Stepwise changes to a nanobody against a Calx-beta domain-containing protein

The target was a Calx-beta domain-containing protein from a marine sediment metagenome: MSQTSTEGREVRDVASVPMGLKVAKYTINGGKTRNGDNLFLSDTTVILDGPPLIAGDLILNVVTDCEEVFGDADSGDNTTLNIRFNDGSTQTDIVAATSIGGAPYSTVSRVLSIQDFATAGDWLKLTLPTRVEVVVGNDQNIDDGLMHVYVFYVSPKG

The starting nanobody, numbered sequentially along its chain, was: QVQLVESGGGLAQAGGSLRLSCAASGRPISLYIMAWFRQPPGKEREFVAAGGGSGGGTYYADSVKGRFTISRDNAKNTVYLQMNSLKPEDTAVYYCAAGMVLGGNKEKFYDYWGQGTQVTVSS

This is the structural model for those sequences.
């Protein structure tokens, strides 16, 4: 219940609104396609299916959960994946372009993938509708791997 | 669900120009790969152009490269196809589509489709 405090600060609407952590889940399935086709082709961009993120959402944390190790078509494991937010204007990395032969793609693991918000001093606040996407480097098609990307956030609407 | 409605089709002379529009509603186009396909008379529907928006590339079928330009206006939630130097073989029903894979030039990579707009190019 909101009320005016004895110190004069306004607590009413913020204190009375349920403030819950929300989680958006996105999945990168390196060997699966909608109809048996591989989606993660060399030199392409794949928009991940998941809940829409809207203007005003405050991104607190991102966790990558690699359930199956990634591989590419010739087993060299040199192909890069860049996982990022894209709001139609600006792209913000979750995982910078990184070879699938390394973390977070090369072992079954959960990796906290915090952008360096500490350098800016703040969590990422979205200003536009935002998609999560993967950019596949110009090398080989991805043909193996399974990862979930969990985006933890607070929405101004509760 | 995004809904797509094409407009701007019609009759053009060879060498002329047309600009097709695809108005989207339900969701922002900035969340999608947007593409144009076309179906010439008596033929299968074929890829024309696709774009990923900011930070993404554009792709064109060889038959239209250099003549057609895909673009978008996120504020108006609208995708465009600028068609220059039109040829009779460009005659087709043009479809706007939305999907998730930029390098996908096949219909199966696109989940949402408009009803189409007829373009007829006379010689």

All structures and binding outcomes here came from computation, not measurement.

Step 1. The change was M100->S in CDR3, where methionine lay against target I47 and paired with it through a backbone hydrogen bond. The variant scored above the starting design and became the incumbent. S100 kept the backbone pairing without the packing, and the backbone of binder L102 gained a hydrogen bond to target T44. A smaller side chain may have let CDR3 settle better along this target strand.

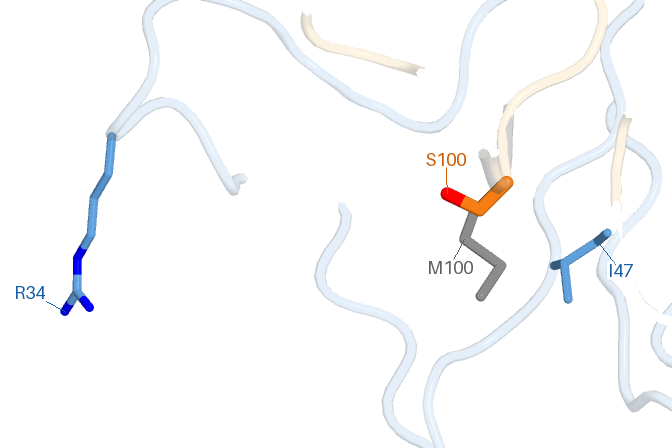
M100->S beside target R34 and I47, with the old side chain gray, the new one orange and target residues blue. The close-ups each come from a single predicted structure, whose polar contacts are dashed; the text follows the consensus of the predictions, so the two can differ.

Step 2. S30->N altered a CDR1 serine whose backbone hydrogen-bonded to target R131. It scored about level with the incumbent and was not kept. N30 retained that bond, reached the backbone of target D87 and touched target P129. Meanwhile, binder S54 lost some contacts with the target's N86–S89 loop while gaining a backbone bond to target G88, so gains and losses may have cancelled.

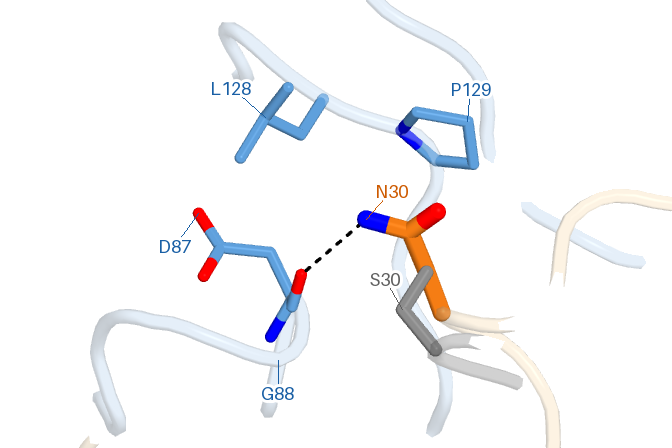
S30->N near target D87, G88, L128 and P129.

Step 3. S30->A was combined with S54->D in CDR2. S30 had its backbone bond to target R131, while S54 rested on target G88 and S89 and hydrogen-bonded to target N86, S89 and Q91. The pair scored far below the incumbent. No reliable complex was predicted, leaving no contacts to inspect. A negative charge near target D87 could have been unfavorable, but neither change was tested alone.

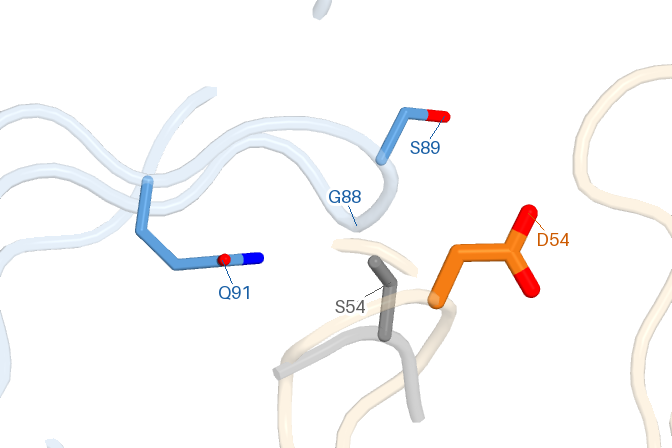
S54->D with target G88, S89 and Q91.

Step 4. S30->N returned alongside L31->Y. In CDR1, the serine's backbone bonded to target R131, and the leucine sat against target P129, T130 and R131. This combination scored above the incumbent, and both changes were carried forward. N30 made the same contacts as in step 2. Y31 spread across target P52, P129 and T130 and hydrogen-bonded to the backbone of target L53. Since N30 alone had been neutral, tyrosine probably supplied the gain: aromatic rings pack well against prolines, and its hydroxyl offered a polar anchor.

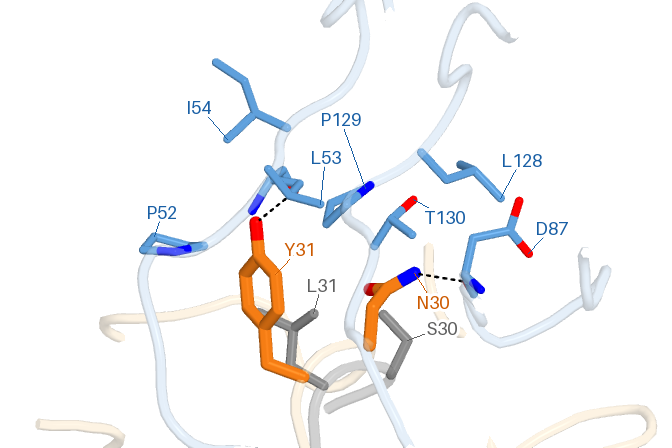
L31->Y and S30->N among target P52, L53, D87, P129 and T130.

Step 5. G99->L and F109->Y both fell in CDR3, where G99 grazed target I47 and F109 leaned on target R34 and L39. Together they scored far below the incumbent. The variant could not be placed on the target with confidence. Either added bulk at position 99 or a hydroxyl near the nonpolar target L39 might have disturbed the fit.

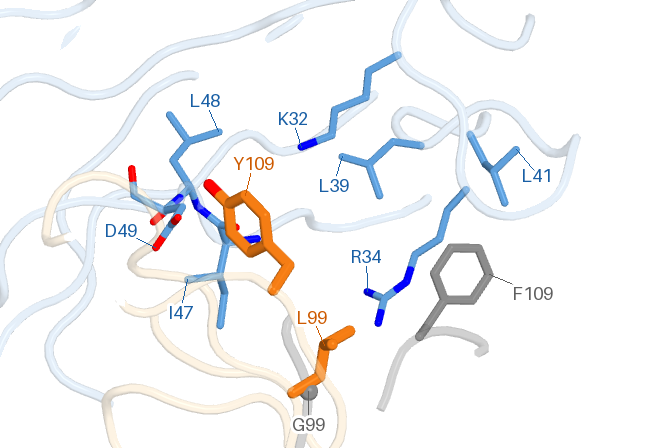
G99->L and F109->Y laid onto the earlier design's pose, near target R34, L39, L41 and I47.

Step 6. Next came G53->S and S54->N in CDR2. G53 had only brushed target G88, and the S54 backbone bonded to target G88 and Q91. The result scored well below the incumbent, a large drop. S53 gained a hydrogen bond to target N86, while N54 touched target S89 and kept the Q91 bond but not the G88 one. Binder F109 also came away from target L39. The new side chains may have strained a turn that benefited from glycine's flexibility.

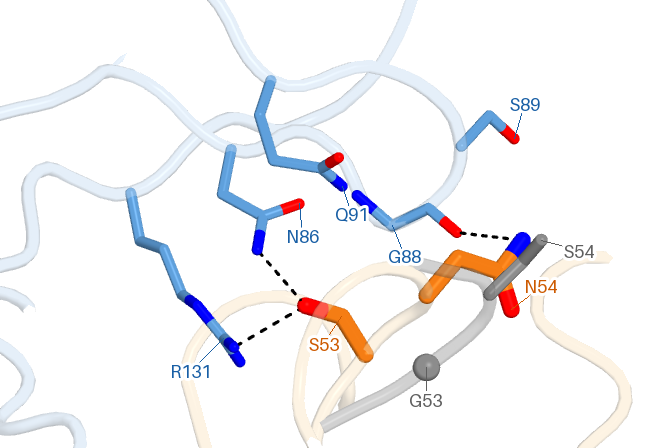
G53->S and S54->N beside target N86, G88, S89 and Q91.

Step 7. N30->Y replaced an asparagine that touched target P129 and hydrogen-bonded to target D87 and R131. On its own, this change scored far below the incumbent. The prediction gave no dependable binding mode. Since serine and asparagine both fitted here, the space between the target's D87 and P129 loops was probably too tight for a ring.

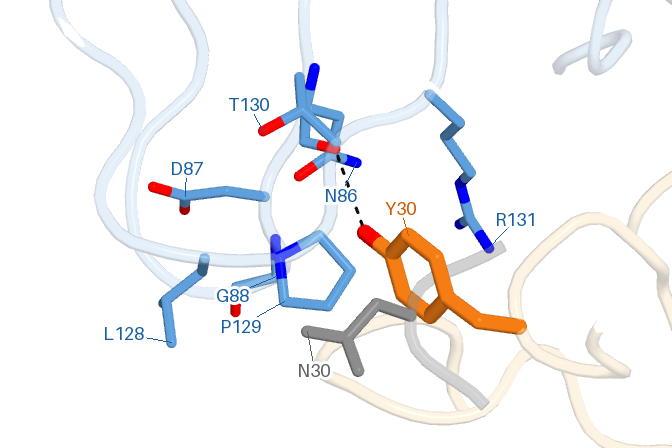
N30->Y amid target N86, D87, G88, P129 and R131.

Step 8. P28->G in CDR1 was paired with G52->D in CDR2. The proline had rested on target P129, and the glycine's backbone had bonded to target R131. The variant scored far below the incumbent, and its position on the target was uncertain. Aspartate might seem a natural partner for arginine, but there may have been no room for it. Losing proline could equally have loosened CDR1.

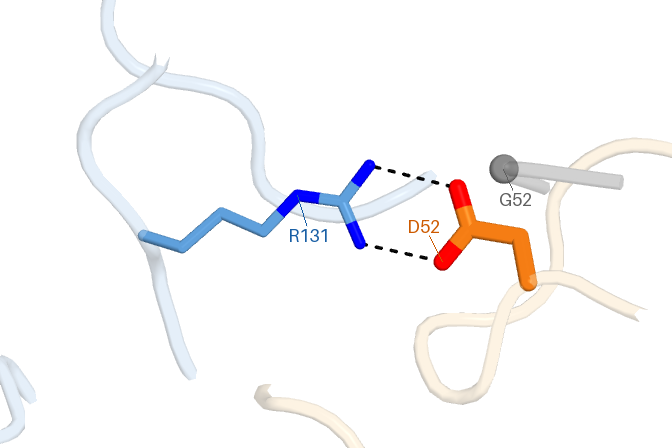
G52->D next to target R131.

Step 9. Y31->L came with S100->R. Y31 had contacted target P52, L53, P129 and T130, and S100 had paired with the backbone of target I47. The incumbent scored far above this variant. R100 packed against target I47 and D49 and formed a salt bridge with the latter, but L31 no longer reached target P52 or L53. Losing tyrosine likely explained part of the drop, and a long side chain at position 100 may have added to it, consistent with step 1.

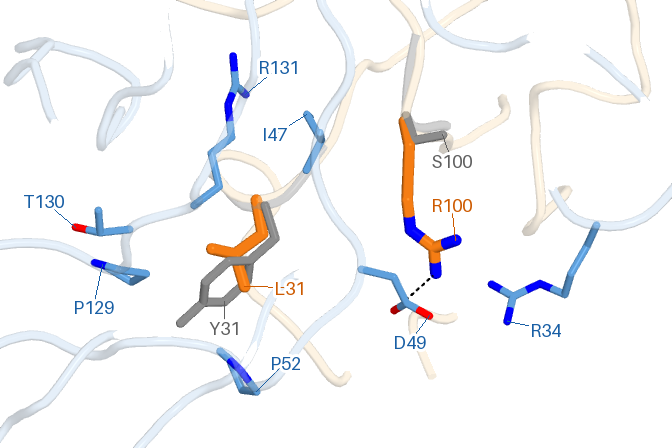
Y31->L and S100->R with target I47, D49, P52, P129 and R131.

Step 10. Y31->D put an acid in place of the ring that lay on target P52, P129 and T130 and bonded to target L53. It scored far below the incumbent. No trustworthy complex emerged. Aspartate was presumably too short and polar to cover the prolines, even with the positive target R131 nearby.

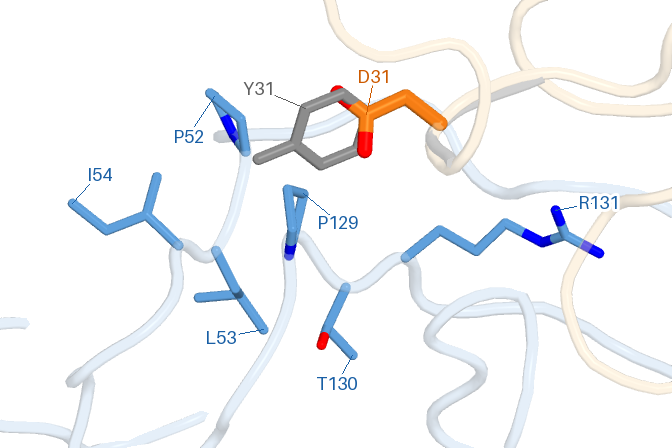
Y31->D overlaid on the earlier design's pose, near target P52, L53, P129 and R131.

Step 11. S54->V in CDR2 was joined by K108->S in CDR3. The S54 backbone had bonded to target G88 and Q91, while K108 had a salt bridge to target D37 and a backbone bond to target R34. Scoring above the incumbent, this variant took its place with both changes. V54 packed against target G88 and S89, and its backbone bonded to target N86 and Q91. S108 kept only the R34 bond, and binder N30 shifted to bond with the backbones of target N86 and G88. Compact valine may have seated this region better, although the credit could not be divided between the changes.

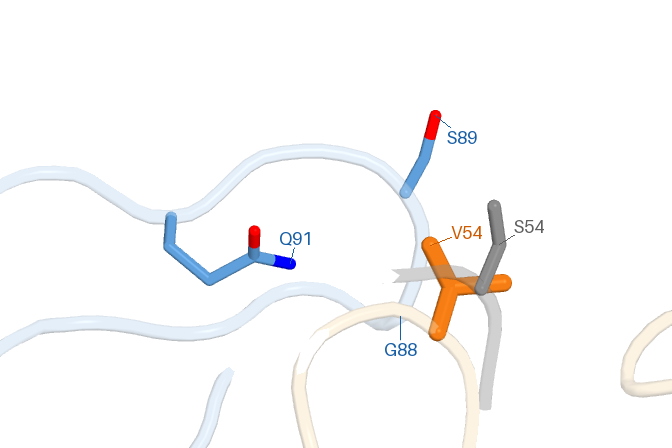
S54->V beside target G88, S89 and Q91.

Step 12. Y31->L was tried with S108->D. The tyrosine now contacted target R131 as well as P52, L53, P129 and T130, and the serine's backbone bonded to target R34. This pair scored far below the new incumbent. D108 kept that bond and added one to target N35, but L31 touched only target T130 and R131. As in step 9, lost tyrosine contacts were a likely cause, though an acid near target D37 may also have hurt.

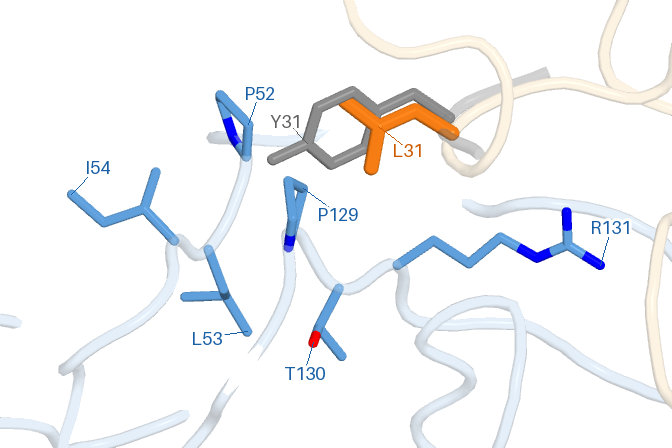
Y31->L facing target P52, L53, P129, T130 and R131.

Step 13. D111->W exchanged a CDR3 aspartate that formed a salt bridge with target R34. The substitution scored far below the incumbent. W111 made only glancing contact with target I47, and contacts around binder N30 rearranged. The ring apparently offered little in return for the lost charge pair.

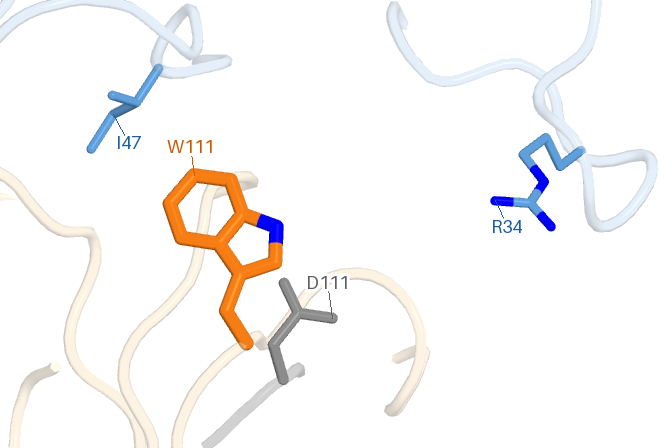
D111->W with target R34 and I47.

Step 14. Y31->R replaced the tyrosine spanning target P52, L53 and P129–R131. Arginine scored far below the incumbent, with no convincing placement of the nanobody. Length alone seemed insufficient: a flexible chain probably covered the prolines poorly, and its charge may have been repelled by target R131.

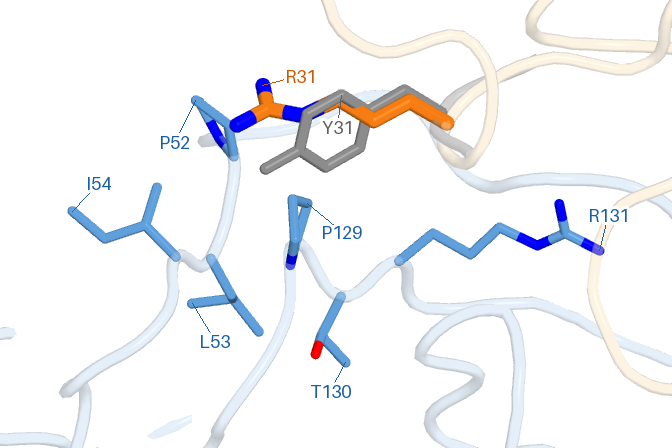
Y31->R superimposed on the earlier design's pose, beside target P52, L53, P129 and R131.

Step 15. Y31->V was combined with V54->L. Y31 had bridged the target's P52 and P129 loops, and V54 had sat on target G88 and S89, with backbone bonds to target N86 and Q91. The double change scored far below the incumbent. Its predicted arrangement was too uncertain to interpret. Valine was probably too short at position 31, and leucine may have crowded position 54, but the effects were not separated.

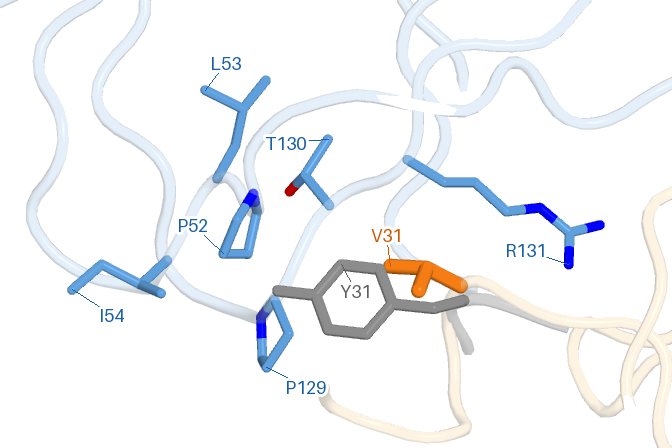
Y31->V near target P52, L53, P129, T130 and R131.

The best design was the incumbent from step 11, carrying S30->N, L31->Y, S54->V, M100->S and K108->S. It scored far above the starting nanobody and had a confidently predicted interface.

Its sequence was: QVQLVESGGGLAQAGGSLRLSCAASGRPINYYIMAWFRQPPGKEREFVAAGGGVGGGTYYADSVKGRFTISRDNAKNTVYLQMNSLKPEDTAVYYCAAGSVLGGNKESFYDYWGQGTQVTVSS

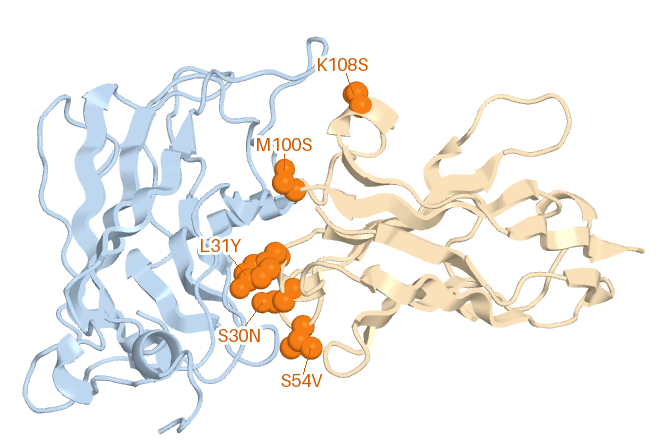
The whole final complex, with the target pale blue, the binder pale orange and side chains that differ from the start as orange spheres.

The predictions most clearly favored tyrosine at binder position 31, covering target P52 and P129 and bonding to the backbone of target L53. Every variant that replaced it fell sharply. Next door, position 30 accepted serine or asparagine but not tyrosine. In CDR2, the favored arrangement was compact, with glycines at 52, 53 and 55 and valine at 54. Variants with aspartate, asparagine or leucine at 54 fared badly, though each carried a second change.

In CDR3, the predictions favored backbone pairing of binder positions 100 and 102 with target I47 and T45, with a small serine at 100. The best design also kept F109 against target R34, D37 and L39, and the acidic D111 opposite target R34. Lysine at 108 was dispensable, and binder K106 paired with target D37 in the final model. Overall, the modelled results argued against adding bulk at the small loop positions, or giving up Y31 or the D111 salt bridge for new contacts elsewhere.